The starting design is a nanobody of 125 residues that sets all three CDR loops against its target, a glycoside hydrolase family 104 protein from Pseudomonadota, possibly just one domain of it. Every structure here is computed, and every reported effect rests on a prediction about the interface rather than a measurement.

Target sequence: MIEKLRAALADTNVRAFLHVIRAGEGTADDDGYRRQFGGELFTDFSRHPNRAITKTLGDKQLTSTAAGAYQFLGRTWSECQAALNLPDFSPASQDLAAVFLIARRKGLRACHSRPS

Starting nanobody: QVQLVESGGGLVQTGGSLRLSCAASGRTYSLGSMGWFRQAPGKEREFVSSISLIDGDTFYANSVKGRFTISRDNAKNTVYLQMNSLKAEDTAVYYCAARYGWSAIPFEPEDYAYWGQGTQVTVSS

The two are predicted to dock like this:
């Protein structure tokens, strides 16, 4: 499983699609892998920060544990980490988890489509 | 390309219920999240609810919390909005929208890549 995910990450189309996802999350910049919900950065890649952060957007208060380039919720990251035996929350681990979730949703082991 | 088609709108009395559907077709596996917006006459399009197609997280505008429920059926590429306890102020054209990003948090209409044609919901007393 993880070997197919690594092979998928070598595909230029897959990398371009991951970048489109990151753009949609506001994490396409150099600091995107370190971004928490609301924009604050973390520094320790050894684990998902798993902090529930509350921010005000207009008249709404929103609370989320989202972190990293794909804004993984703490519970979603725990699932990916267990399934793939990921050692950390590094950019490489985040990318593998992202491709894993895409493949699971599609019913395939890799995403081959370019974003439109 | 992705196409979105809403259905389920109509005329309903105050206190009634409707279920809206949004069927996605085309390259649907590329979508990360979907949401519902609504626009009443003379008003700007406003966020109603959203759902992540990846992690299942949902968000609701305060005006609809407790009355509306968004859900998904990834196998059918369809998102639903169950609207209960409808009020006159819920009268609007409801639009389905989709984006590549995974987060279900409220985003601005400009952040959505695809839009449906809209379905009219009219709530009468």

Numbering runs sequentially along each chain, not by an antibody scheme. In CDR1, the backbones of Thr28 and Leu31 hydrogen-bond to the target's Arg105, while Tyr29 leans on its Lys106. CDR2 stretches from that same arginine to the target's Leu73, Arg75 and Leu62. CDR3 places Trp102 among hydrophobic target residues and hydrogen-bonds to Gly24 and Glu25 on a target helix.

Consider F107Y, in CDR3. Relative to the starting design, predicted affinity is sharply lowered. The binder's Phe107 only grazes the target's Gly24, yet with tyrosine the complex cannot be modelled with confidence. The added hydroxyl may be hard to accommodate, but so light a contact does not explain the loss. The starting design remains the parent sequence.

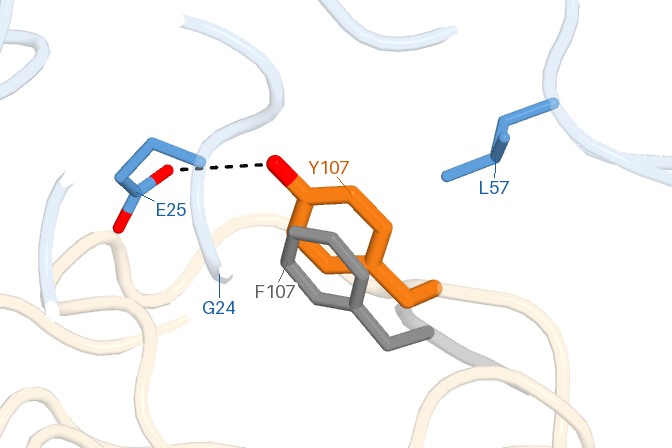
F107Y beside the target's Gly24, Glu25 and Leu57, with the old side chain gray, the new one orange and target residues blue. Only one of the repeated predictions is pictured each time, with dashes for its possible hydrogen bonds; the text counts only contacts that most of the models share.

The variant with S30I in CDR1 and P106A in CDR3 is predicted to bind better. Like the serine before it, Ile30 lies against the target's Phe17, but it offers the ring more nonpolar surface. Ala106 gives up the proline's contact with the target's Leu62, which the binder's Phe107 picks up, and the binder's Ser103 loses its side-chain hydrogen bond to Glu25. Neither substitution can be credited alone, and both enter the parent sequence.

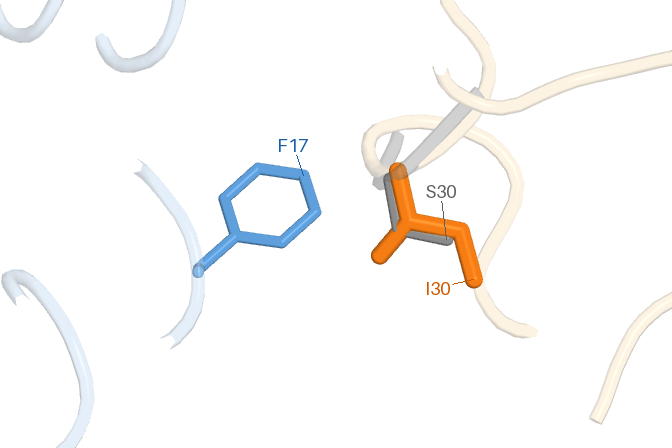
S30I next to the target's Phe17.

For variant Y29T, computed affinity is far lower than for the parent sequence. Threonine still touches the target's Lys106 from CDR1, but over in CDR2, Asp55 loses its backbone hydrogen bond to the target's Arg75. A broad ring along the lysine may steady the whole binder in a way that a short side chain cannot. Tyr29 stays.

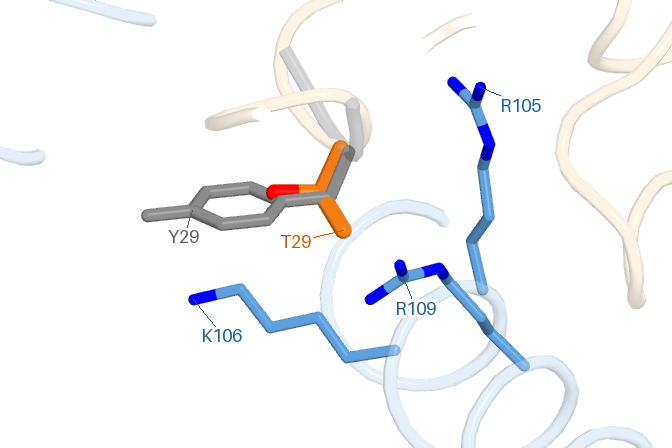
Y29T near the target's Arg105, Lys106 and Arg109.

With Y29H, the modelled association deteriorates greatly. Histidine also reaches the target's Lys106, yet the bond from Asp55 to Arg75 disappears again, and the binder's Ile105 leaves the target's Leu62. A smaller, more polar ring apparently cannot stand in for tyrosine, so the parent sequence is unchanged.

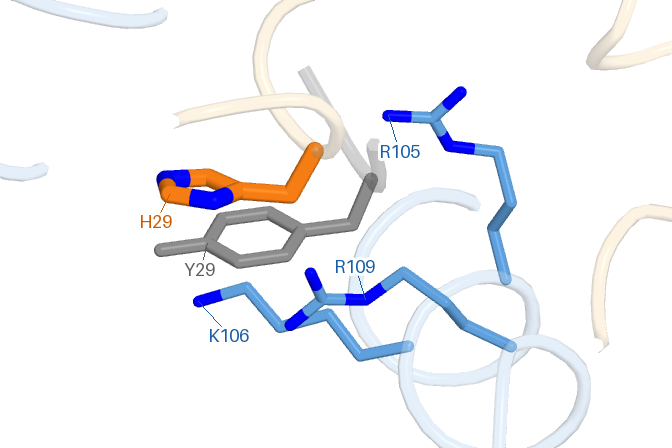
Y29H with the target's Arg105, Lys106 and Arg109.

When D57W in CDR2 is paired with S103R in CDR3, predicted binding goes down steeply. In the parent sequence, Asp57 forms a salt bridge with the target's Arg75; tryptophan rests on the target's Ser64 instead. Arg103 keeps the backbone bond to the target's Glu25, adds a salt bridge to it and hydrogen-bonds to Gln71. A richer set of contacts need not mean a better fit, though we cannot tell which bulky newcomer is responsible. Neither is kept.

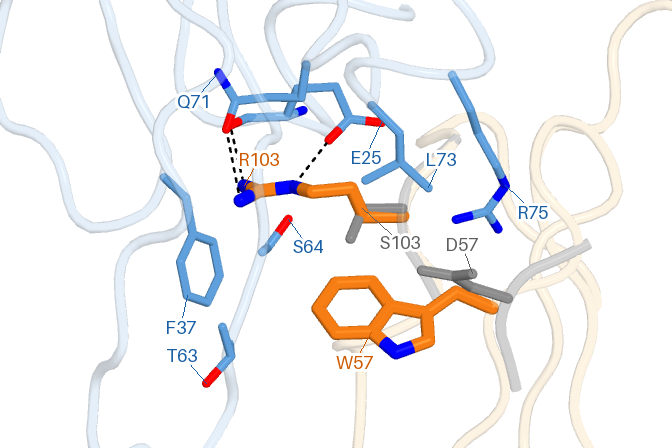
S103R and D57W among target residues including Glu25, Ser64, Gln71 and Arg75.

Consider G101E, in CDR3. Expected affinity falls far below that of the parent sequence. The binder's Gly101 just brushes the target's Ile21, Gly24 and Glu25. Glutamate presses against Gly24, and the binder's Arg99 loses its hydrogen bond to that residue's backbone. A long acidic side chain plausibly crowds the helix and repels Glu25. This round is discarded.

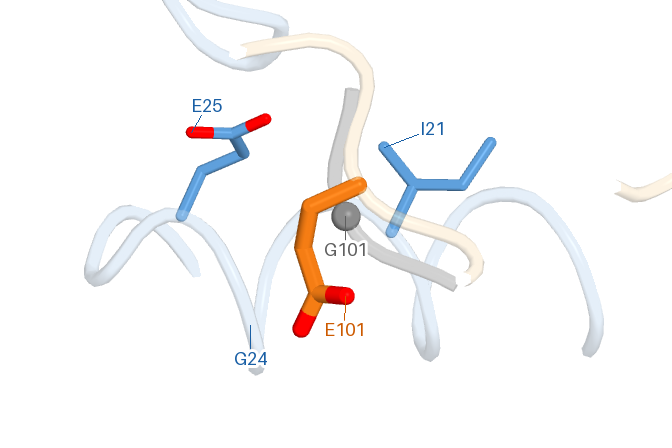
G101E facing the target's Ile21, Gly24 and Glu25.

The variant combining Y29L and D55P is predicted to bind much worse, and no reliable binding mode emerges. Leucine removes the aromatic ring from beside the target's Lys106. Proline replaces a residue that touches the target's Leu73 and bonds to Arg75 through its backbone, and proline both restricts the backbone and lacks an amide hydrogen. Either change could be harmful, and both are dropped.

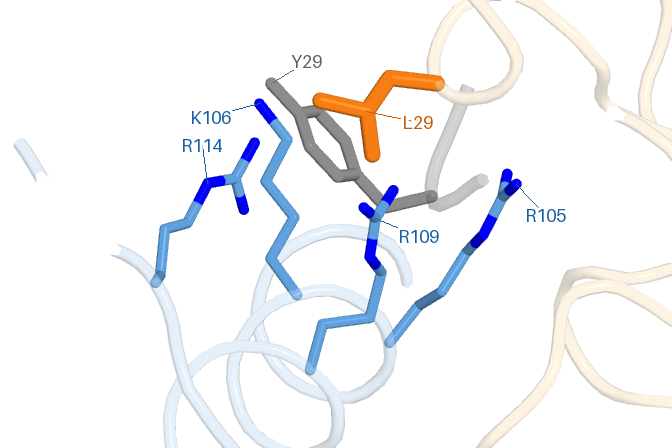
Y29L near the target's Arg105, Lys106, Arg109 and Arg114.

For variant W102F, in CDR3, computed affinity is higher. The tryptophan contacts the target's Ile21, Tyr70, Phe72, Ala98, Leu101 and Ile102. Phenylalanine holds on to Ile21, Tyr70 and Ala98 and preserves the backbone bond to Glu25, while the framework's Phe47 gains a contact with the target's Lys60. The smaller ring may sit more comfortably in this hydrophobic pocket and let the rest of the binder settle. Phe102 joins the parent sequence.

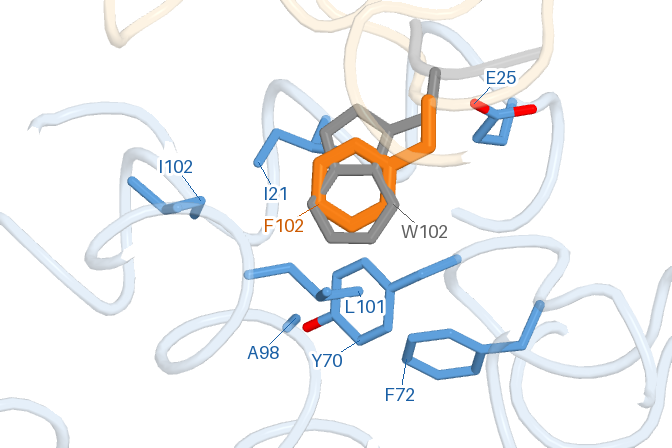
W102F surrounded by target residues including Ile21, Tyr70, Phe72 and Ala98.

With I30V and G101R together, the predicted association deteriorates severely, leaving no trustworthy model of the complex. Valine trims the side chain that meets the target's Phe17, and arginine puts considerable bulk where glycine skims the target's Ile21 and Glu25. Crowding is a reasonable suspicion despite the complementary charge, but this round cannot separate the two effects. The parent sequence stands.

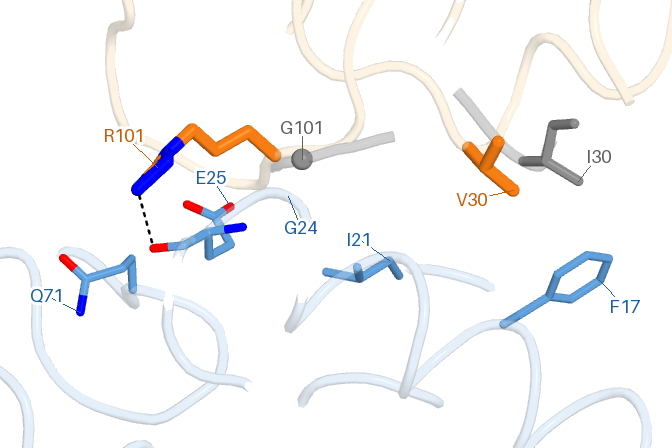
G101R and I30V with the target's Phe17, Ile21, Gly24, Glu25 and Gln71.

What happens with Y29R plus D57W is that modelled binding drops a long way. Arg29 leaves the target's Lys106 and makes only glancing contact with Phe17 and Arg105, perhaps because this patch is already positively charged. Trp57 trades the salt bridge with Arg75 for contact with the target's Leu73. The binder's Asp55 shifts from Leu73 and Arg75 to Thr76, and its Phe47 loses Lys60. The blame cannot be apportioned, and neither substitution is retained.

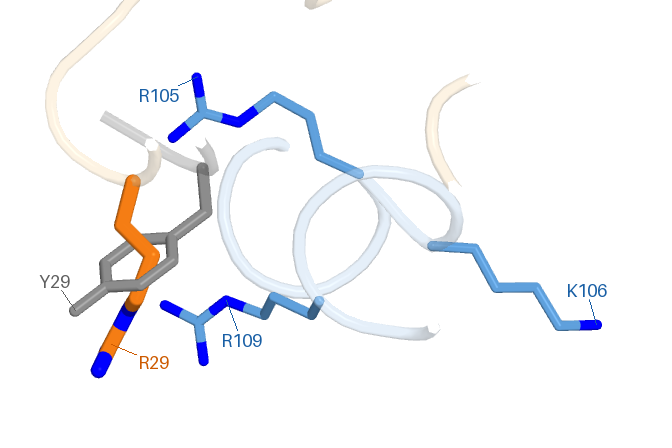
Y29R beside the target's Arg105, Lys106 and Arg109.

Consider Y100M, in CDR3. Against the parent sequence, predicted affinity is lowered. Tyr100 covers the target's Phe17 and Val20; methionine reaches both and Ile21 too, but the binder's Phe47 again comes away from Lys60. A rigid ring may suit this hydrophobic helix face better than a flexible chain does. Tyr100 is kept.

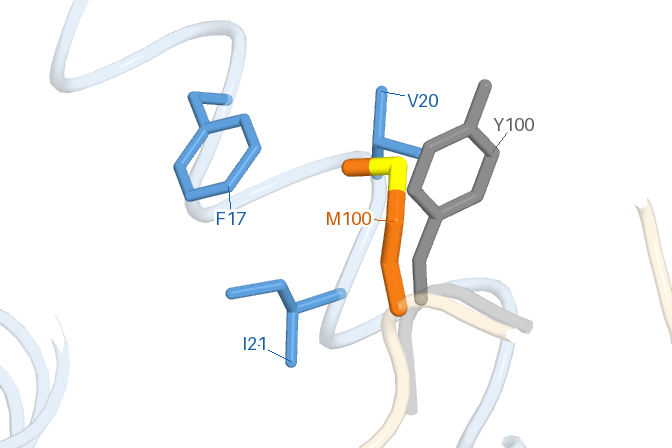
Y100M against the target's Phe17, Val20 and Ile21.

The D57A variant is expected to bind about as well as the parent sequence. The salt bridge to the target's Arg75 vanishes, and alanine finds no lasting partner. The bridge seems to contribute little, as is common when charges are equally well satisfied by water. Its loss alone is therefore unlikely to explain the rounds containing D57W. With nothing gained, Asp57 stays.

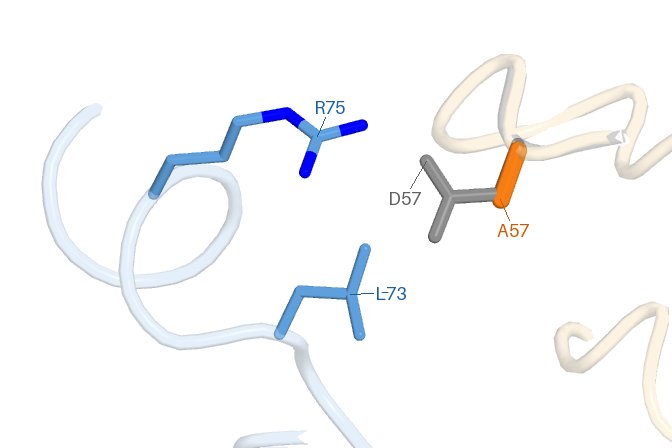
D57A near the target's Leu73 and Arg75.

For variant G101A, predicted affinity is higher. Where glycine hardly meets the target's Ile21 and Glu25, alanine nestles against Gly24 and Glu25. A methyl group seems to fill a small gap without the bulk or charge of glutamate or arginine, and it may also stiffen CDR3. Ala101 is carried into the parent sequence.

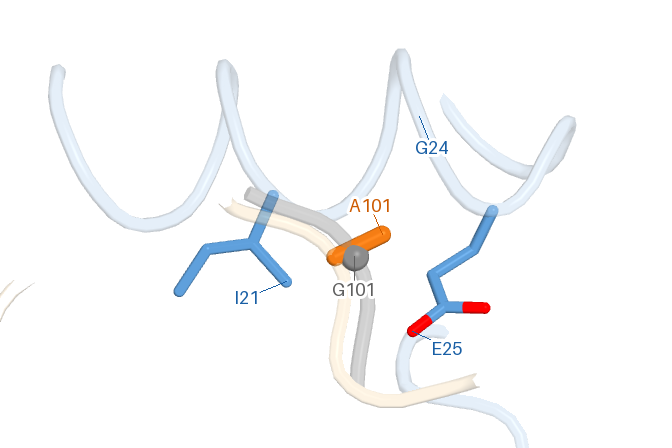
G101A alongside the target's Ile21, Gly24 and Glu25.

With L53D, in CDR2, the computed association deteriorates markedly. Leu53 lies along the target's Arg105, and aspartate forms a salt bridge with it instead. The binder's Asn74 and Asn77 also engage this arginine, and its Tyr60 bonds to the target's Lys60. However, Arg105 loses its hydrogen bonds to the backbones of Thr28 and Leu31, along with its contact with Ile54. The new charge appears to draw the arginine out of a better arrangement, so Leu53 remains.

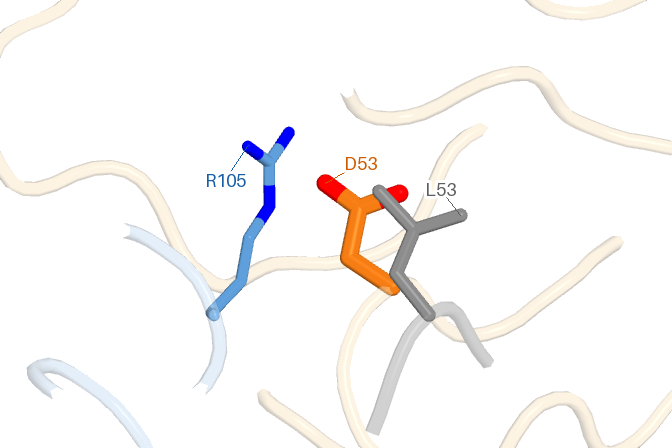
L53D next to the target's Arg105.

With A101I, predicted binding goes down sharply, and the binder can no longer be placed with confidence. Alanine already touches the target's Gly24 and Glu25, so branched isoleucine probably has too little room. Since isoleucine is uncharged, size alone seems enough to spoil this position. Ala101 stays.

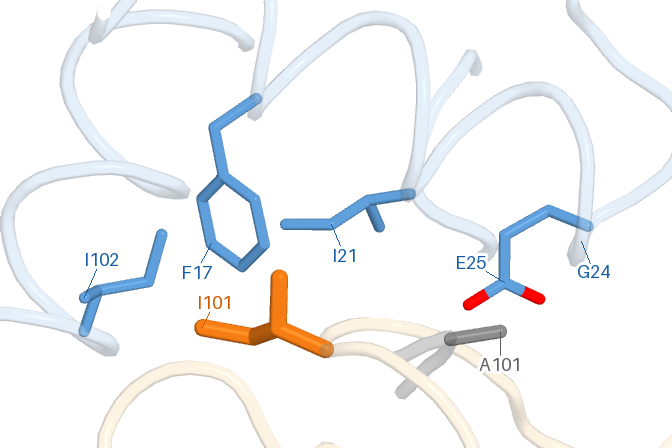
A101I laid onto the earlier design's pose, with the target's Phe17, Ile21, Gly24, Glu25 and Ile102.

The best design overall carries S30I, G101A, W102F and P106A. It is predicted to bind far better than the starting design, with a confidently modelled interface.

Final nanobody: QVQLVESGGGLVQTGGSLRLSCAASGRTYILGSMGWFRQAPGKEREFVSSISLIDGDTFYANSVKGRFTISRDNAKNTVYLQMNSLKAEDTAVYYCAARYAFSAIAFEPEDYAYWGQGTQVTVSS

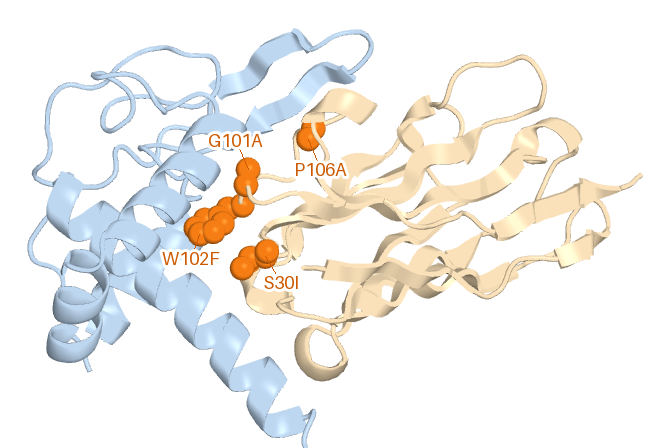
The whole final complex, with the target pale blue, the binder pale orange and side chains that differ from the start as orange spheres.

For this target, the predictions favor closely fitted nonpolar side chains supported by backbone hydrogen bonds. In CDR3, they prefer phenylalanine at binder position 102 for the pocket lined by the target's Ile21, Tyr70, Ala98 and Ile102, alanine at 101 against Gly24 and Glu25, and tyrosine at 100 over Phe17 and Val20. Phe107 is best left without a hydroxyl; in the final model it joins Phe59 and Ile105 around the target's Leu62. In CDR1 and CDR2, they favor Tyr29 beside the target's Lys106 and a nonpolar Leu53 beside Arg105, with the backbone bonds from Thr28 and Leu31 to Arg105 and from Asp55 to Arg75 intact. Ile30 and Ala106 are supported only as a pair, and position 57 tolerates losing its charge to alanine.

The predictions argue against side chains larger than alanine at binder position 101, against replacing the tyrosines at 29 and 100, and against adding a salt bridge at the expense of existing backbone hydrogen bonds.